Interface mutations in a minibinder modelled against NifX

The starting design was a 68-residue, three-helix minibinder that lay with its first two helices against the nitrogen fixation protein NifX from Rhodospirillaceae. All structures and binding changes described here were computed predictions, not laboratory measurements.

Target sequence: MMIAFATQNLTHIDAHFGWAQHFLIYEVSAEGHTYLRTVRFKGALRADGDEGKLPPKLKALRGCALVFASDVGESAHARLSHQGVHPIVRCAGWSIAHALEDLIQTLRVRPSPWVRHAEQRRRLRRSPRRTPRLGFDGGEPTGPIRTRPAHS

Starting design: MKSKEEKEFEKEGKYFEEFVEFLEKNPDKESREEREDKIDLALWYYRSIDPDLGEYLARKLRELRRRR

On binder helix 1, Tyr15, Phe16, Phe19, Phe22 and Leu23 covered the target between His77 and His86. On helix 2, Leu41 and Tyr45 met a largely nonpolar surface that included target Leu66, Phe68, Ile88 and Leu103, and Trp44 rested against target Arg110. Binder Tyr45, Tyr46 and Ser48 hydrogen-bonded to target Asp102, His86 and Thr106, respectively, while binder Asp50 formed a salt bridge with target Arg90.

1. What E18Q/R47E/I49V did was reduce predicted binding, leaving no reliably placed complex. Binder Ile49 had contacted target Cys91, whereas Glu18 only grazed NifX and Arg47 had no consistent partner. Lost packing or altered charge may have contributed, but the mutations were not separated.

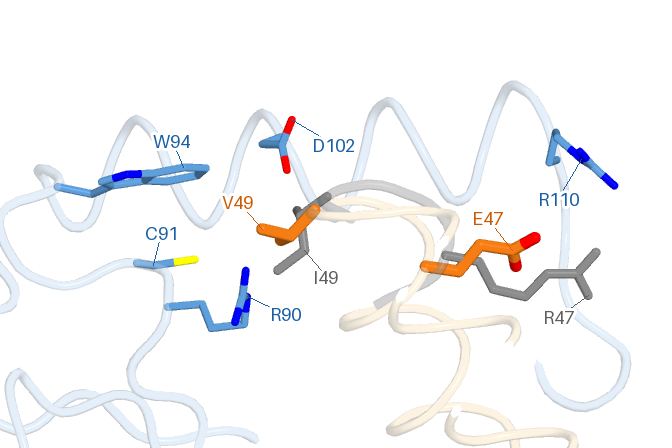
I49V and R47E, overlaid on the earlier pose near target Arg90, Cys91 and Trp94, with old side chains gray, new ones orange and target residues blue. Dashes in these pictures mark polar contacts in a single prediction; the text goes by what most predictions agree on, which may be fewer bonds.

2. Predicted binding of the target deteriorated after L23K. Leu23, on binder helix 1, had covered target Gly84, and the variant could not be docked with certainty. Glycine exposes mostly backbone, which a nonpolar side chain probably covered more favorably than a charged one.

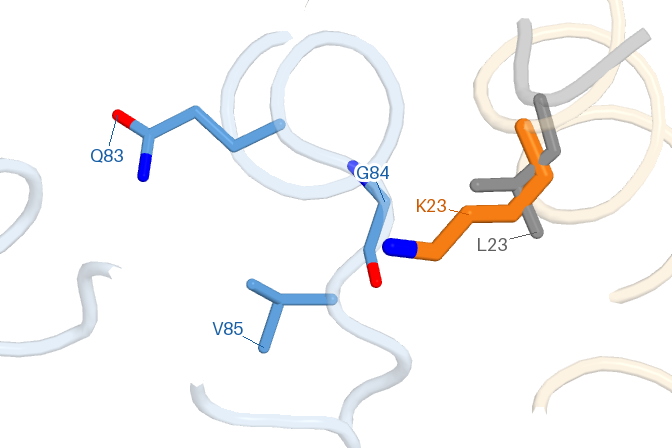
L23K, overlaid on the earlier pose beside target Gln83, Gly84 and Val85.

3. With D37V/A42Q/W44S, the binder was predicted to hold the target less firmly, and its placement became uncertain. Of these helix 2 residues, Asp37 and Ala42 had only brushed NifX, while Trp44 had lain against target Arg110. Loss of that ring was one plausible cause.

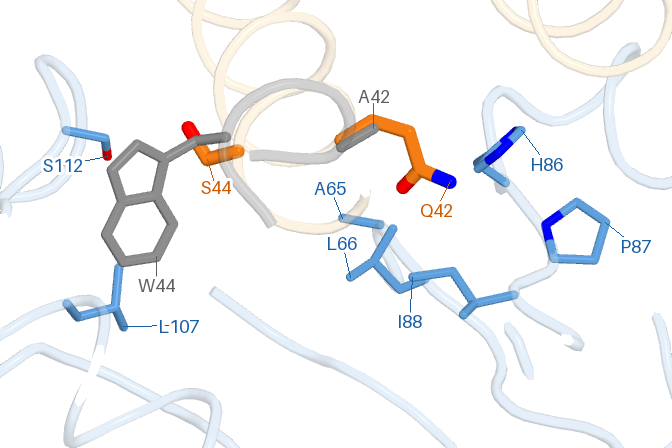
W44S and A42Q, overlaid on the earlier pose near target Leu66, His86 and Leu107.

4. Following Y45F, the binder was expected to bind far more tightly, and this variant became the incumbent. Phe45 kept the tyrosine's contacts with target Phe68, Ile88, Cys91, Asp102 and Leu103 but gave up the hydrogen bond to Asp102. Binder Ser48 also lost its bond to target Thr106. In this mostly hydrophobic pocket, stripping water from the hydroxyl may have cost more than hydrogen bonding repaid.

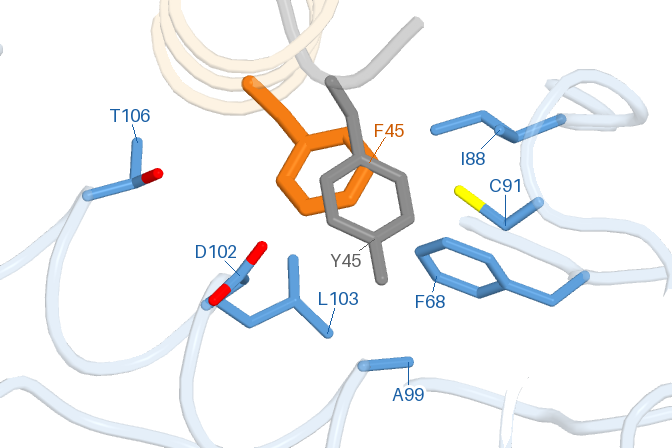
Y45F among target Phe68, Ile88, Cys91, Asp102 and Leu103.

5. Modelled binding after D37L was weaker than that of the Y45F incumbent. Leucine turned a glancing approach from helix 2 into packing against target Met1 and Val115, but binder Leu23 lost target Gly84. The gain at one edge may have disturbed the fit at another.

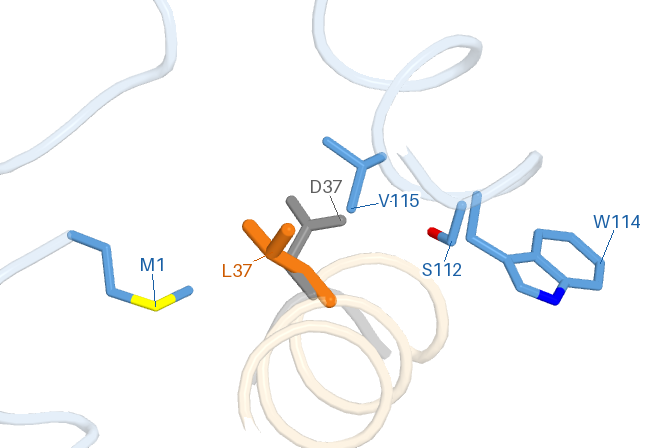
D37L near target Met1, Ser112, Trp114 and Val115.

6. K38I/W44F/I49V produced much looser predicted binding than the incumbent. Binder Ile38 retained target Met1 and Ala65, Phe44 added target Thr106 and Pro113 to Val109, and Val49 added target Roughly adjacent Arg90 to Trp94. However, the binder shifted, and its Leu23 left target Gly84. No single mutation could be blamed.

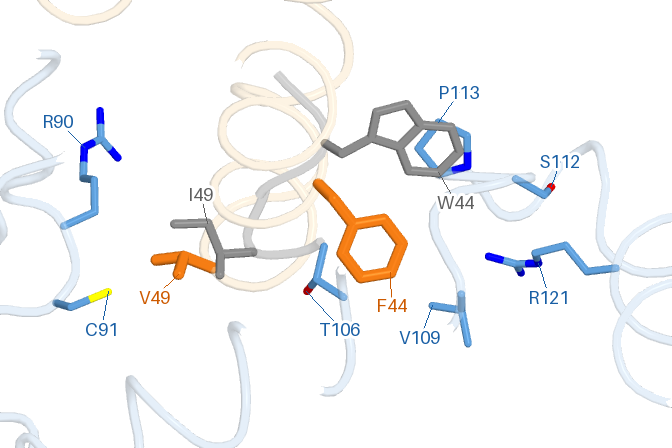
W44F and I49V near target Arg90, Thr106, Val109 and Pro113.

7. The effect of F19K was to reduce predicted binding sharply. Phe19, on binder helix 1, had spanned target Gly84, Val85 and His86, and with lysine no dependable arrangement emerged. This stretch apparently needed a broad ring, which a flexible, charged chain could not replace.

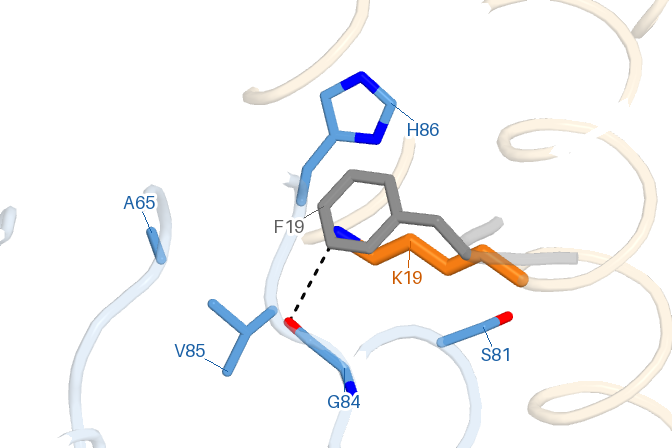
F19K beside target Gly84, Val85 and His86.

8. Computed binding deteriorated greatly after F16N, and the binder's position was no longer well defined. Binder Phe16 had leaned on target His86. The smaller, polar asparagine probably lost that packing and may also have destabilized helix 1.

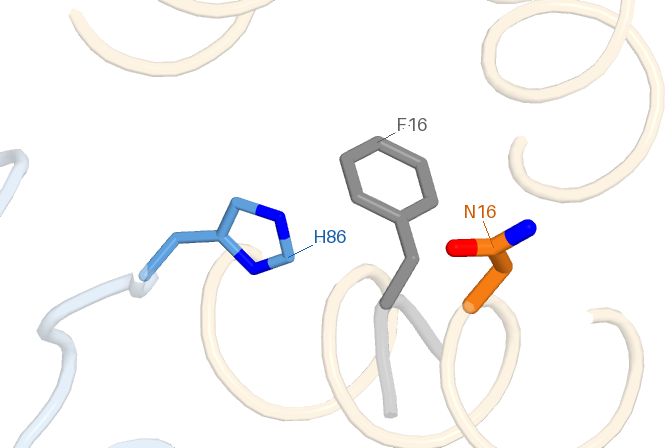
F16N, overlaid on the earlier pose beside target His86.

9. With L41V/L53S/R65P, the modelled binder held the target far less firmly and changed position. Binder Leu41 had reached target Met1, Leu66, Leu103, Thr106 and Leu107, of which valine kept only Met1 and Leu107. Binder Ser53 replaced packing with a hydrogen bond to target Arg90, and position 65 stayed off the interface. New contacts formed elsewhere, but binder Leu23 lost target Gly84. Reduced hydrophobic coverage and a proline in helix 3 were both possible causes.

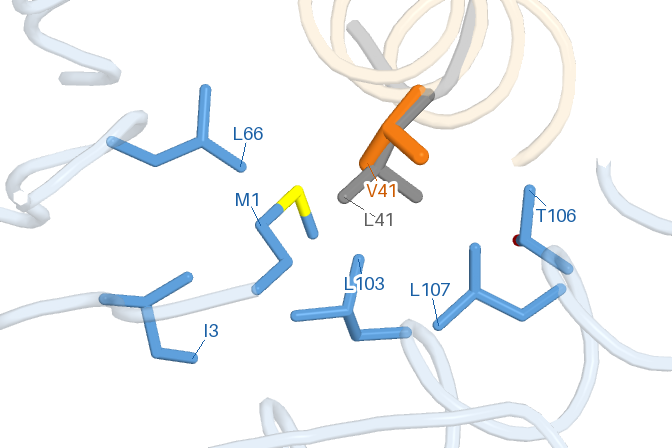
L41V among target Met1, Leu66, Leu103, Thr106 and Leu107.

10. Following F19W, the binder was predicted to bind more tightly, making F19W/Y45F the incumbent. Trp19 kept target Gly84, Val85 and His86, reached Leu66 and Ser81 as well, and hydrogen-bonded to the Gly84 backbone. The pose adjusted, and binder Tyr46 gained target Ile88. The indole probably suited this site because it enlarged the aromatic face and supplied a hydrogen-bond donor.

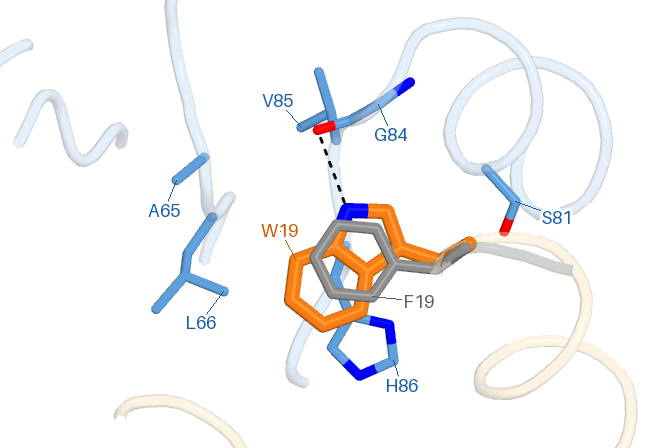
F19W near target Leu66, Ser81, Gly84 and His86, with the old binder overlaid on the new pose.

11. Predicted binding after L41F was weaker. Phe41 retained target Met1, Leu103, Thr106 and Leu107 and extended to Arg110, Pro113 and Trp114, while its helix 2 neighbors also gained contacts. The binder shifted, suggesting that the bulkier ring imposed a less favorable seating, although the contacts alone did not explain the decline.

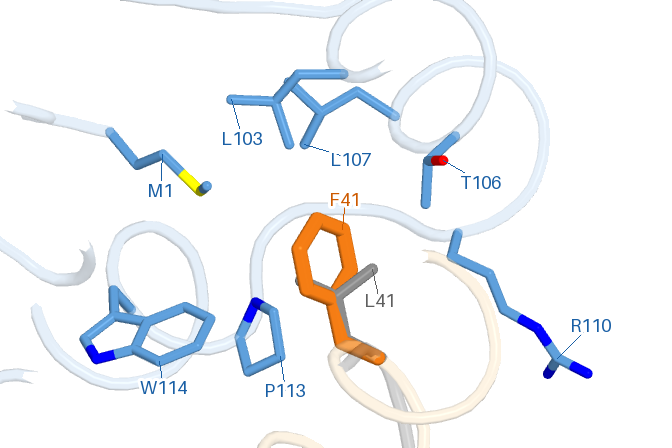
L41F near target Met1, Leu107, Arg110 and Trp114, with the old binder overlaid on the new pose.

12. A42Y, compared with the incumbent, produced far looser computed binding. Binder Ala42 had scarcely reached target Leu66, whereas tyrosine contacted target Ile88 and hydrogen-bonded to target His86. Binder Phe16 and Tyr46 both lost His86, including the Tyr46 hydrogen bond. Despite gains elsewhere, the new ring seemed to displace better-placed partners.

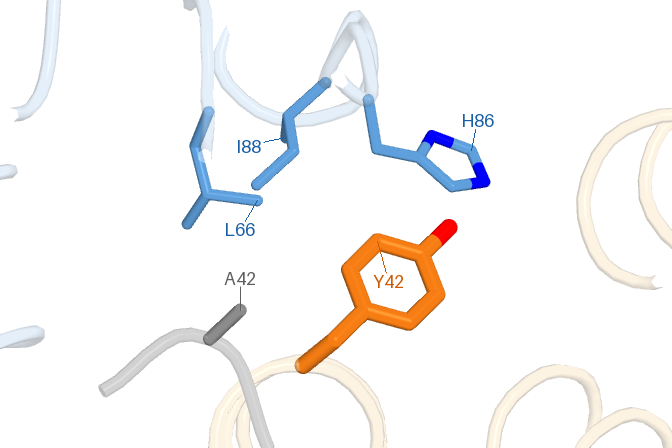
A42Y beside target Leu66, His86 and Ile88.

13. What D52Y did was leave predicted binding about as it was, and the incumbent was retained. Neither side chain at this helix 3 position consistently engaged NifX. Binder Tyr46 lost target Ile88 with little apparent consequence.

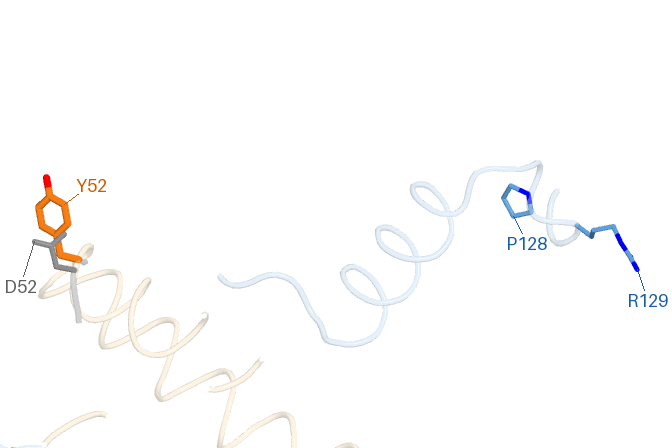
D52Y with target Pro128 and Arg129.

14. Modelled binding deteriorated severely after Y15N/F16H/L53Q, and no trustworthy docking remained. The original binder residues had rested on target His77, His86 and Arg90, respectively. Their more polar replacements probably weakened packing, consistent with F16N, but individual contributions were unresolved.

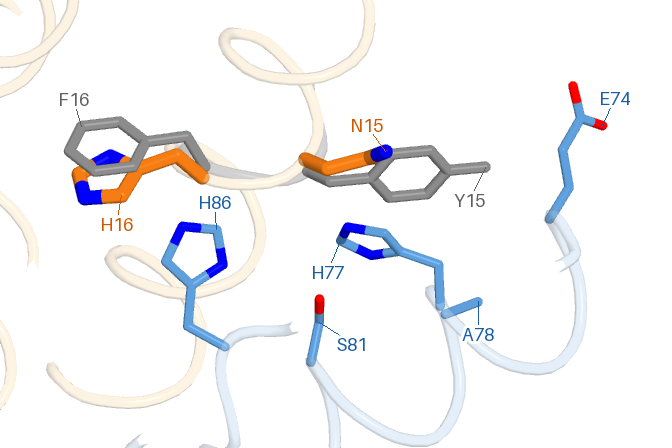
Y15N and F16H near target His77, Ser81 and His86.

15. With W44S, the binder was predicted to hold the target much less firmly and had no clear placement. Binder Trp44 had lain against target Arg110. Serine offered little surface to replace the ring and is less favorable in a helix, either of which might have mattered.

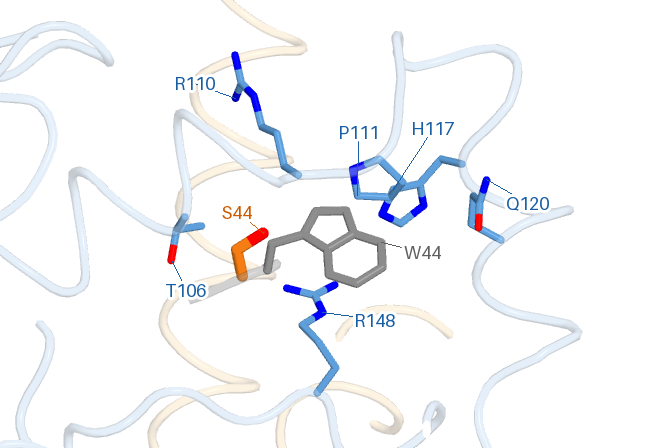
W44S, overlaid on the earlier pose near target Thr106, Arg110 and Pro111.

16. Following E36D, the binder was expected to bind about as tightly as the incumbent, which was kept. Shortening this helix 2 side chain removed its contact with target Trp114, while binder Tyr46 gained target Arg90. The lost contact appeared dispensable.

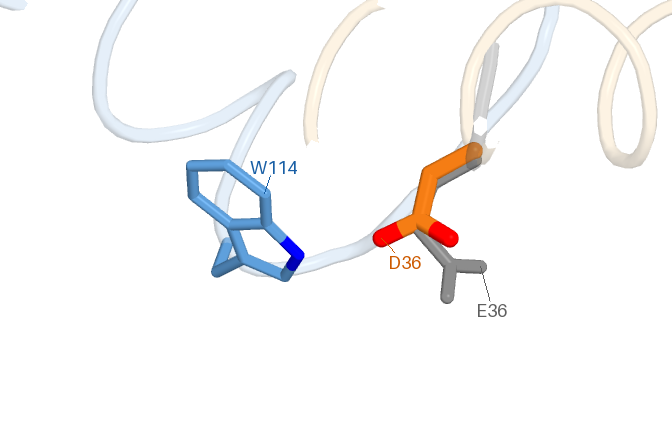
E36D with target Trp114.

17. Predicted binding after Y15W/W44D/S48R was stronger, and this variant became the incumbent. Binder Tyr15 had touched only target His77, whereas Trp15 hydrogen-bonded to it and also covered target Val72, Pro87 and Val89. Binder Arg48 formed a salt bridge with target Asp102 where serine had lacked a stable partner. Binder Asp44 gave up target Arg110 and merely skimmed Thr106. In the shifted pose, binder Glu12 gained a salt bridge to target Arg90. Together these gains may have offset the loss of Trp44, although none was isolated.

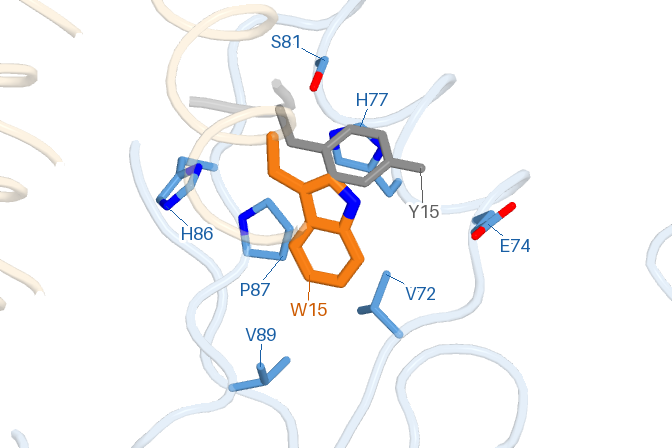
Y15W among target Val72, His77, Pro87 and Val89.

The best design overall carried Y15W/F19W/W44D/Y45F/S48R. It had a confidently modelled interface and was predicted to bind far better than the starting design.

Final design: MKSKEEKEFEKEGKWFEEWVEFLEKNPDKESREEREDKIDLALDFYRRIDPDLGEYLARKLRELRRRR

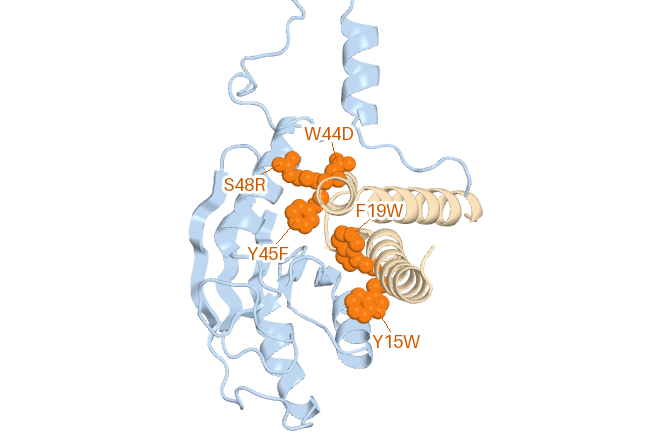
The final complex, with the target pale blue, the binder pale orange and side chains that differ from the start as orange spheres.

Overall, the predictions favored an aromatic face on binder helix 1, with Trp19 over target Gly84 to His86 and Phe16 against His86, flanked by nonpolar Leu23 and the unvaried Phe22. On helix 2, they favored phenylalanine over tyrosine at position 45, a medium-sized leucine at 41, and a small residue at 42 that left target His86 available to binder Phe16 and Tyr46. Binder Trp15 and Arg48, the latter paired with target Asp102, were favored as a set with Asp44, the only setting in which a design improved without Trp44. Acidic binder residues 12 and 50 complemented target Arg90, although neither was varied. The predictions disfavored lysine at binder positions 19 and 23, a small polar residue at 16, serine at 44, and larger side chains at 37, 41 or 42, even where these added contacts.